# Tuning a nanobody against a bacterial PDZ protein

The target was a PDZ domain-containing protein from a Deltaproteobacteria bacterium: MEYPITPTDLRNLMSGEGGVDLERIVENGKQVAMRVVGVSPGTTAARLGARNGDTIETINDMPLSSVAEAYRIAAAVAKEPRIVIKGKRGDEPYETVLRFQA

The starting binder was a nanobody (VHH): EVQLVESGGGVVQPGGSLRLSCAASGSVDFILSAAWYRQAPGKQRELVALIIGRFLTDSADSVKGRFTISRVNAKDTVYLQMNSLRPEDTALYYCYMFVIRDGAFEDYWGQGTLVTVSS

In silico complex, binder last:
């Protein structure tokens, strides 16, 4: 699914005001993903297709597991027209595309 | 315009602690990400620690377990807590912020604050 977003939408999601929170998924002392929690109807997160229980494994094909990858994610948000979120919904792979409006 | 002002640097003995602060001098709408970098004489600038939103923090392997980046959501301030300092941590430490300001994405660098770890 693809959704348009603005810098304000991203701010709301990143601050927690967008009706979403994330829990770390850690295996053997290493973060391997994050899990979506706290999504309520009528929030920015719900409008952008987030569901409670979803995992986030990559953003723009970058894993959420190291400083180098986290830095690349921050840079990609600044320079790319899209944020591509991949993970699991239940046992099924999912993809969400957030596209910046010009 | 916006300027990043680092503070908290100084001279400390090995095993000591310092806390660096980085504050934006103008209004920003939101800090999307922030980082601390360091550069020792004769070496390349290296990433030390990174925070993205309020969800993801991490640090370079060389400082992992000793340095922690943090922020206060109600303020435009980012911190680096440095514990168990070693002579190898001696460097000029720079703050970097990627922000939303006036509805647009912008990035800023600080001027640096010096940390010296010596006996």
């Amino acid at each position: 699914m693809e959704y348009p977003i603005t810098p304000t939408d991203l701010r709301n999601l990143m601050s927690g005001e967008g009706g979403v929170d994330l829990e770390r998924i850690v295996e053997n002392g290493k973060q391997v993903a994050m899990r979506v929690v706290g999504v309520s109807p009528g929030t920015t997160a719900a409008r952008l297709g987030a569901r409670n229980g979803d995992t986030i494994e990559t953003i723009n094909d970058m894993p959420l597991s190291s400083v180098a990858e986290a830095y690349r994610i921050a840079a990609a948000v600044a320079k790319e027209p899209r944020i591509v979120i991949k993970g699991k919904r239940g046992d099924e792979p999912y993809e969400t595309v957030l596209r910046f409006q010009a | 315009e916006v300027q990043l002002v680092e503070s908290g640097g100084g001279v400390v003995q090995p095993g000591g602690s310092l806390r660096l602060s980085c504050a934006a001098s103008g209004s920003v709408d939101f800090i999307l990400s922030a980082a601390w970098y360091r550069q020792a004489p004769g070496k390349q600038r290296e990433l030390v620690a990174l925070i993205i939103g309020r969800f993801l923090t991490d640090s370079a392997d060389s400082v992992k377990g000793r340095f922690t980046i943090s922020r206060v959501n109600a303020k435009d301030t980012v911190y680096l807590q440095m514990n168990s300092l070693r002579p190898e941590d001696t460097a000029l430490y720079y703050c970097y912020m990627f922000v939303i300001r006036d509805g647009a994405f912008e990035d800023y660098w600080g001027q640096g604050t010096l940390v010296t770890v010596s006996s």

The site was mostly helical. One stretch of the target supplied Pro7, Thr8, Leu10, Arg11, Met14 and Ser15, and another supplied Val67, Ala70, Tyr71, Ala74 and Ala78. Strand residues Asp21, Leu22, Met34 and Phe100 added to this largely hydrophobic surface. Numbering runs sequentially along each chain, not by an antibody scheme.

Every structure and outcome here was computed, and none was measured in a lab. Each step mutated the working design, meaning the best one up to that point.

Step 1. Predicted affinity after L32D and F105M stood far below that of the starting design, and both were dropped. The binder's Leu32 in CDR1 and Phe105 in CDR3 had both touched the target's Leu10, with the ring also reaching Pro7 and Phe100. The variant had no reliable pose. A charge beside this greasy patch, the missing ring, or both could have been responsible.

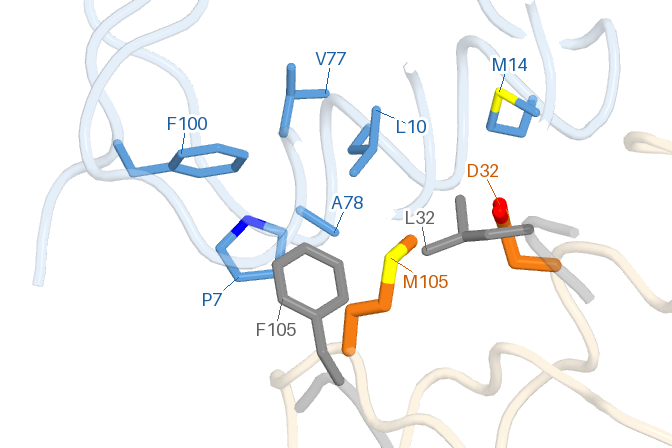
L32D and F105M near the target's Pro7, Leu10 and Phe100, with old side chains gray, new ones orange and target residues blue. Throughout, dashed lines are the polar contacts of just the one model drawn; some don't hold up in repeat predictions, and the text doesn't count them.

Step 2. The I52V variant was predicted to be a stronger binder and became the working design. In CDR2, isoleucine had rested on the target's Ala70 and Ala74, whereas valine met Tyr71. The binder's Ser33 and Ala35 also gained contact with that tyrosine, although a few contacts elsewhere disappeared. Removing one carbon may have let the binder settle more closely around the ring.

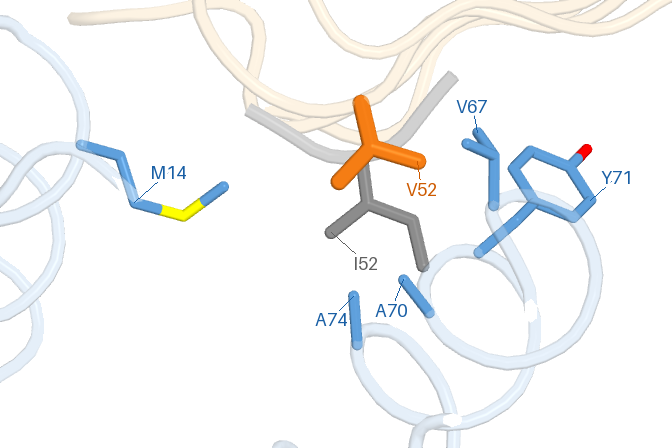
I52V beside the target's Ala70, Tyr71 and Ala74.

Step 3. With L50N and G103S, modelled affinity was far lower, and neither was kept. The binder's Leu50 in CDR2 had covered the target's Val67, Ala68 and Tyr71, while Gly103 in CDR3 only grazed Pro7. No dependable pose emerged. A polar amide on that hydrophobic surface was the likelier problem, though the pair was not separated.

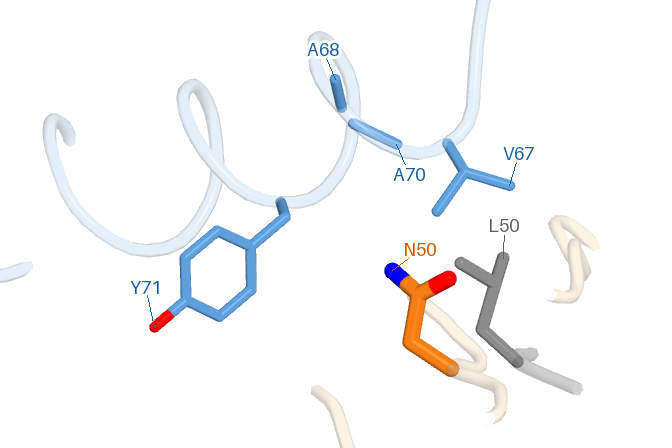
L50N with the target's Val67, Ala68 and Tyr71.

Step 4. With F30Y in place, the target was predicted to be engaged about as well as before, so phenylalanine stayed. Either ring at this CDR1 position lay against the target's Arg11, Met14 and Ser15. Tyrosine added hydrogen bonding to the backbone of Met14 and Ser15, which may only have repaid the cost of taking those groups out of water.

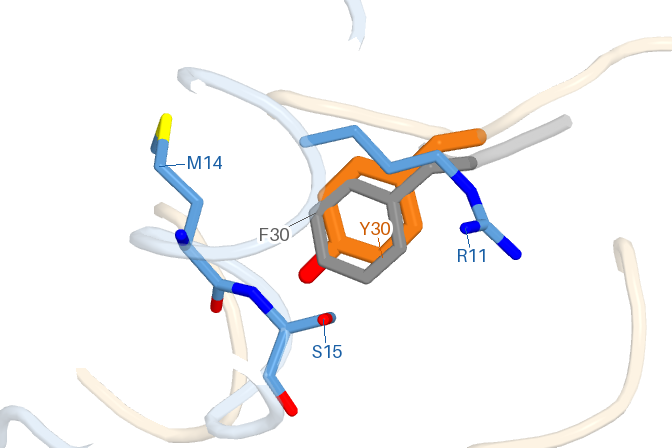
F30Y alongside the target's Arg11, Met14 and Ser15.

Step 5. Computed affinity after D29F and V52T fell far below the working design's, and the pair was discarded. The binder's Asp29 in CDR1 had made a backbone hydrogen bond to the target's Arg11, while phenylalanine instead leaned on Thr8 and Arg11. Thr52 still reached the target's Tyr71, but the binder's framework Tyr37 lost its hydrogen bond to it. Threonine has valine's shape with a hydroxyl, perhaps a poor match here, though either mutation could have contributed.

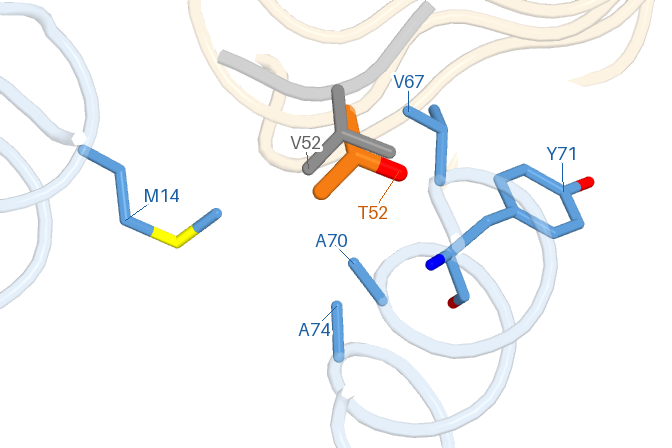
V52T near the target's Val67, Ala70 and Tyr71.

Step 6. The L56G and G103N variant was a stronger binder in the prediction, and both mutations entered the working design. Where Gly103 had offered almost nothing, asparagine hydrogen-bonded to the target's Thr8, including its backbone. In CDR2, Gly56 gave up leucine's packing on the target's Met34 and Val67, but the binder's Phe55 picked up Met34 and Ala70, and Val52 reached Val67. Both the polar anchor and the extra room could have helped.

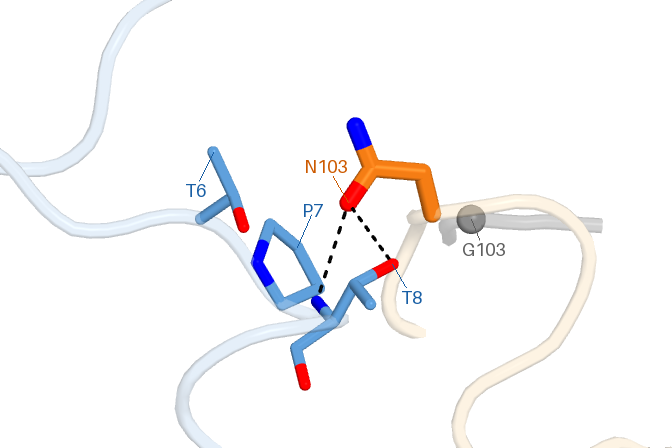
G103N next to the target's Thr6, Pro7 and Thr8.

Step 7. After V52T and N103G, expected affinity was far lower, so the working design stood. The binder's Val52 had nestled among the target's Val67, Ala70 and Tyr71, and Asn103 had held Thr8. The variant could not be placed with confidence. It made a hydrophobic contact more polar and removed a hydrogen-bonding side chain, and the cost could not be divided between them.

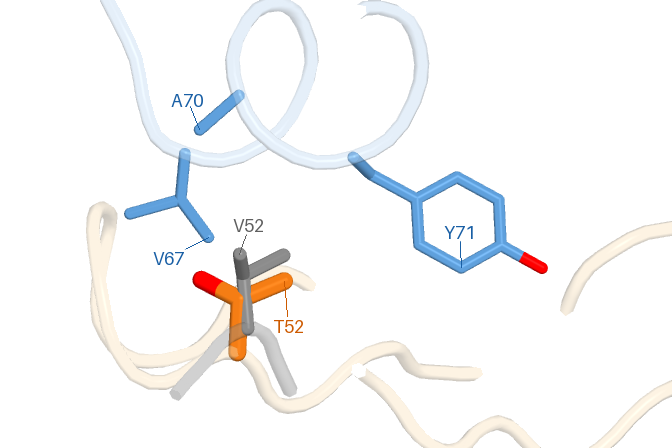
V52T, with the variant laid onto the earlier design's pose, by the target's Val67, Ala70 and Tyr71.

Step 8. With Y96H and N103L, the modelled binder engaged the target far worse, and both were set aside. The binder's Tyr96 in CDR3 had packed against the target's Tyr71, whereas histidine hydrogen-bonded to it. Leu103 had no polar side chain to offer the target's Thr8 and merely brushed Pro7. The new bond apparently could not make up for the lost packing and anchor.

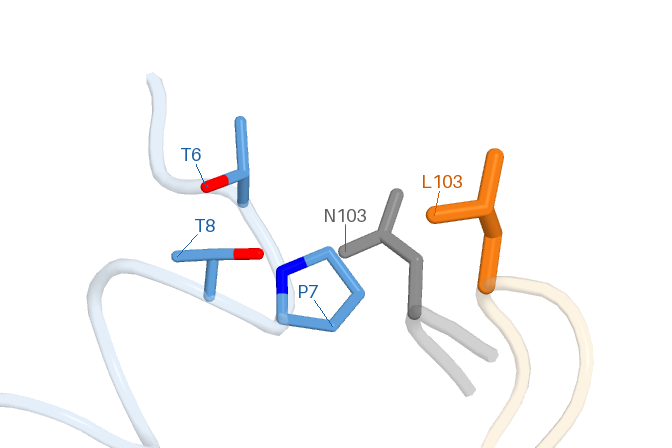
N103L by the target's Thr6, Pro7 and Thr8.

Step 9. Predicted affinity after A35S and Y96K stood below the working design's, and neither was adopted. The binder's Ser35 in CDR1 kept alanine's contact with the target's Tyr71 and added a hydrogen bond, but Lys96 hardly reached the ring. A flexible, charged chain was plausibly a poor substitute for an aromatic neighbour, although serine's own effect remained unknown.

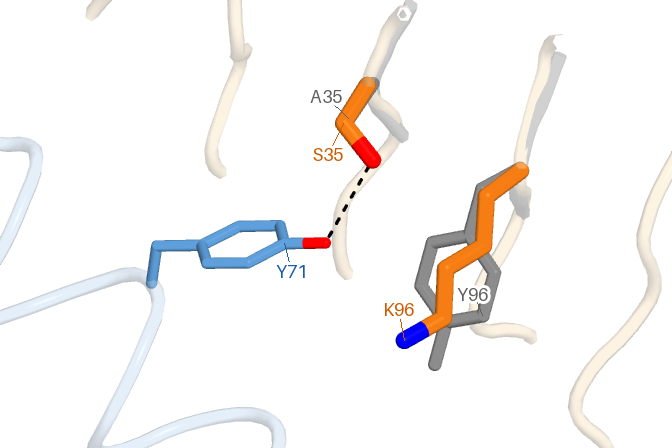
A35S and Y96K around the target's Tyr71.

Step 10. The L50V variant was predicted to be a weaker binder, so leucine remained. Leucine had spanned the target's Val67 and Tyr71, but the shorter valine reached only Tyr71. A new contact between the binder's Asn103 and the target's Pro7 did not compensate. This lone mutation suggested that position 50 needed reach as well as hydrophobicity.

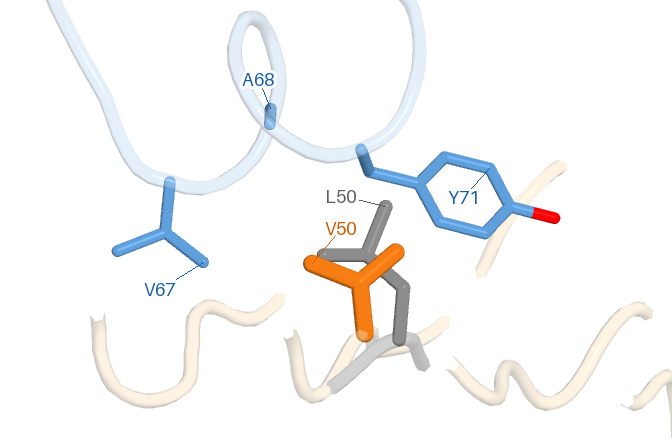
L50V facing the target's Val67, Ala68 and Tyr71.

Step 11. With G56E and F105Y, computed affinity was far lower, and the pair was rejected. The binder's Tyr105 kept phenylalanine's contacts with the target's Pro7, Leu10, Ala78 and Phe100, but brought a hydroxyl into nonpolar surroundings. Glu56 pressed on the target's Val67, while the binder's Val52 lost that residue and Phe55 lost Met34 and Ala70. Crowding in CDR2 or a poorly satisfied hydroxyl might explain the drop.

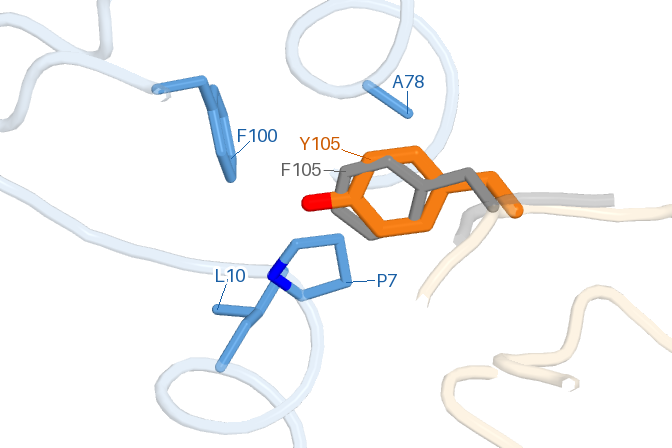
F105Y among the target's Pro7, Leu10, Ala78 and Phe100.

Step 12. With L50E in place, the target was engaged far worse in the model, and the mutation was dropped. Glutamate left leucine's spot on the target's Val67 and Tyr71 and only skimmed Arg72. The whole pose moved, and the binder's Ser33, Ala35 and Tyr37 all lost Tyr71. The hydrophobic patch seemed unable to accommodate a charge.

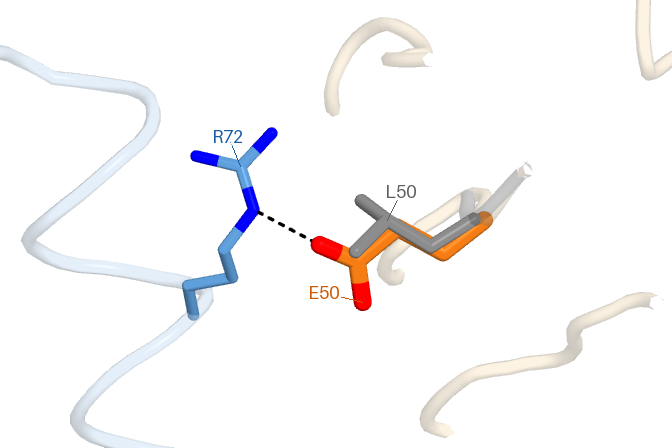
L50E near the target's Arg72, with the old binder laid onto the new pose.

Step 13. Expected affinity after L50V and N103S lay far below the working design's, and neither carried forward. This time the binder's Val50 touched both Val67 and Tyr71 on the target, but Ser103 lost asparagine's hydrogen bonding to Thr8. The drop exceeded that from L50V alone, suggesting that Asn103 mattered and that serine was too short to replace it.

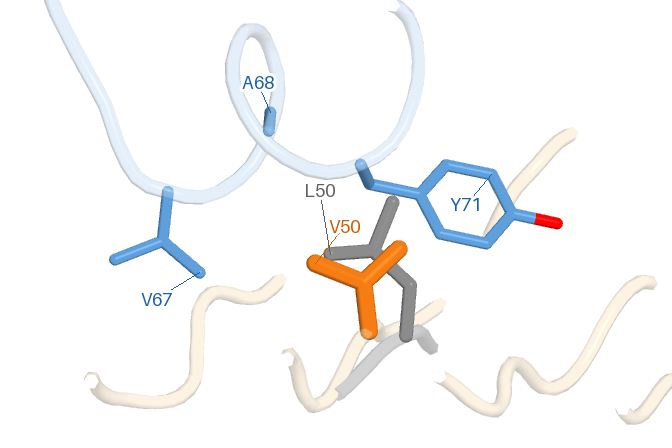
L50V with the target's Val67, Ala68 and Tyr71.

Step 14. The Y96K and I100L variant was modelled as a weaker binder and was not kept. Lysine again had little contact with the target's Tyr71. In CDR3, the binder's Ile100 had touched the target's Pro7, Leu10 and Arg11, but leucine missed Leu10, and nearby Asn103 let go of Thr8. Moving the side chain's branch may have unsettled the loop, though lysine could also account for the result.

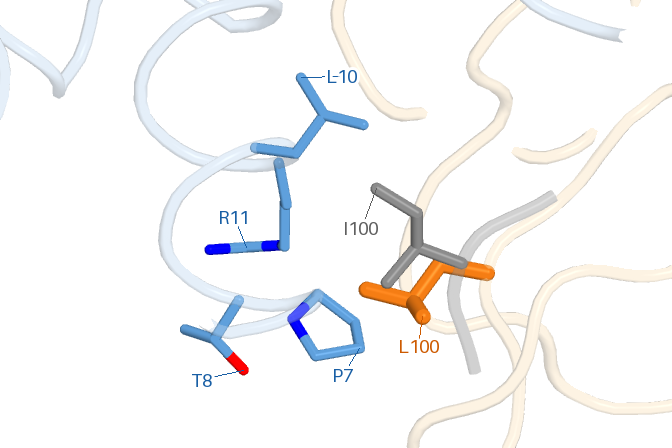
I100L beside the target's Pro7, Thr8, Leu10 and Arg11.

Step 15. After Y96G and F105I, predicted affinity was far lower, leaving the working design unchanged. Glycine removed the binder's ring from beside the target's Tyr71, and Tyr37 lost its hydrogen bond there too. Ile105 retained the target's Ala78 and Phe100 but fell short of Pro7 and Leu10. Losing both aromatic side chains probably left gaps in the packing.

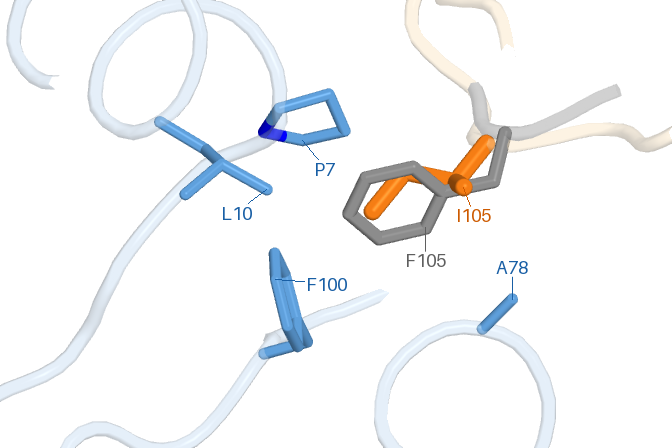
F105I with the target's Pro7, Leu10, Ala78 and Phe100.

Step 16. With F30W and F98L, the target was predicted to be engaged better, and both joined the working design. The binder's Trp30 met the target's Arg11, Met14 and Ser15, just as phenylalanine had. Leu98 in CDR3 likewise kept the target's Ala74 and Ala78. Unchanged partners did not explain the gain, though a broader ring or a snugger fit against the alanines might have helped.

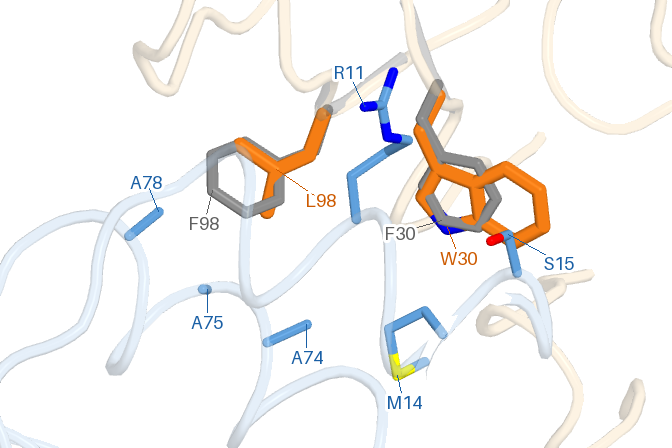
F30W by the target's Arg11, Met14 and Ser15, and F98L by its Ala74 and Ala78.

Step 17. Modelled affinity after L50M and D58I stood far below the working design's, and both were discarded. The binder's Leu50 and Asp58 in CDR2 had shared the target's Val67, with leucine also on Tyr71. Both replacements met Arg72 instead, and the binder's Ser33 and Ala35 lost Tyr71. Hydrophobic side chains alone were apparently not enough to hold this part of the interface in register.

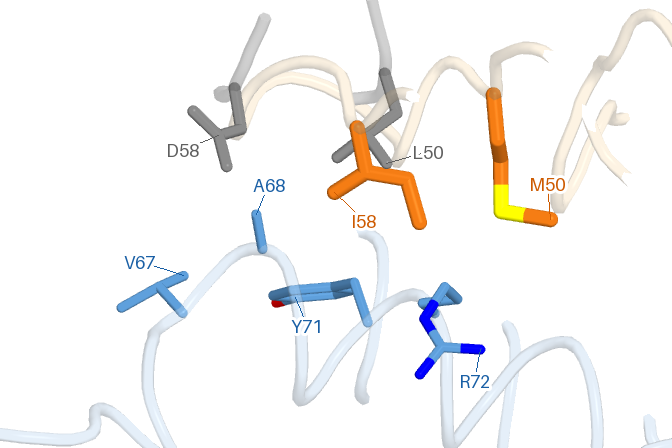
L50M and D58I near the target's Val67, Tyr71 and Arg72.

Step 18. The V52A and G56N variant was a far weaker binder by prediction, so neither mutation stayed. The binder's Ala52 kept the target's Ala70 and Tyr71 but lost Val67, which Asn56 now touched. As with Glu56, the binder's Phe55 came away from the target's Met34 and Ala70. Alanine may have been too small, or a side chain at 56 may have been in the way.

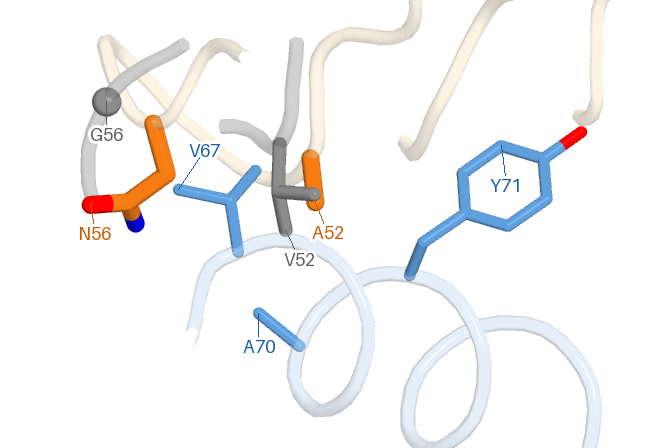
V52A and G56N beside the target's Val67, Ala70 and Tyr71.

Step 19. With F55D and A104R, computed affinity was about the same, and the working design was retained. The binder's Phe55 had touched the target's Met14, Leu22, Met34, Leu64 and Ala70, whereas aspartate made no lasting contact. In CDR3, arginine only grazed the target's Pro7, as alanine had. The contacts did not explain why losing so much packing made so little difference.

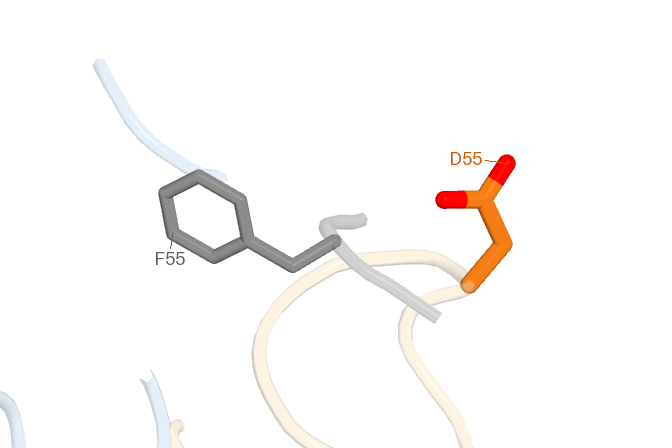
F55D, with the old binder laid onto the new pose and no target residue close enough to be drawn.

The best design overall came from step 16 and carried F30W, I52V, L56G, F98L and G103N: EVQLVESGGGVVQPGGSLRLSCAASGSVDWILSAAWYRQAPGKQRELVALIVGRFGTDSADSVKGRFTISRVNAKDTVYLQMNSLRPEDTALYYCYMLVIRDNAFEDYWGQGTLVTVSS

Its modelled interface was confident, and it was predicted to bind far better than the starting nanobody.

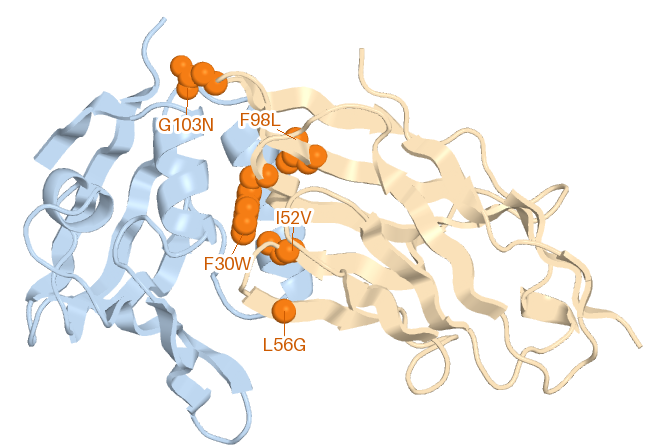
The final complex, with the target pale blue, the binder pale orange and side chains that differ from the start as orange spheres.

For this target, the predictions favored a close, mostly hydrophobic fit around its Val67, Ala70 and Tyr71. The clearest evidence supported leucine at binder position 50 and valine at 52, since both were tested by single mutations. The binder's Ser33, Ala35 and Tyr96 completed the packing around Tyr71, with Tyr37 supplying a hydrogen bond.

Elsewhere, the favored binder had a large aromatic at 30 against the target's Arg11, Met14 and Ser15, and leucine at 98 over Ala74 and Ala78. Its Ile100 and Phe105 covered the target's Pro7 and Leu10, and glycine at 56 left room in CDR2. These preferences rested largely on paired mutations and were less certain. The favored polar contact was the binder's Asn103 with the target's Thr8. The binder's Arg54 also formed a salt bridge with the target's Asp21, but was never varied.

The predictions argued against a charged or shorter side chain at binder position 50 and, more tentatively, against threonine or alanine at 52, a side chain at 56, or replacing Tyr96, Asn103 or Phe105. Contacts alone were an unreliable guide: Tyr30 added hydrogen bonding without a predicted gain, and a variant lacking the well-packed Phe55 showed no clear predicted loss.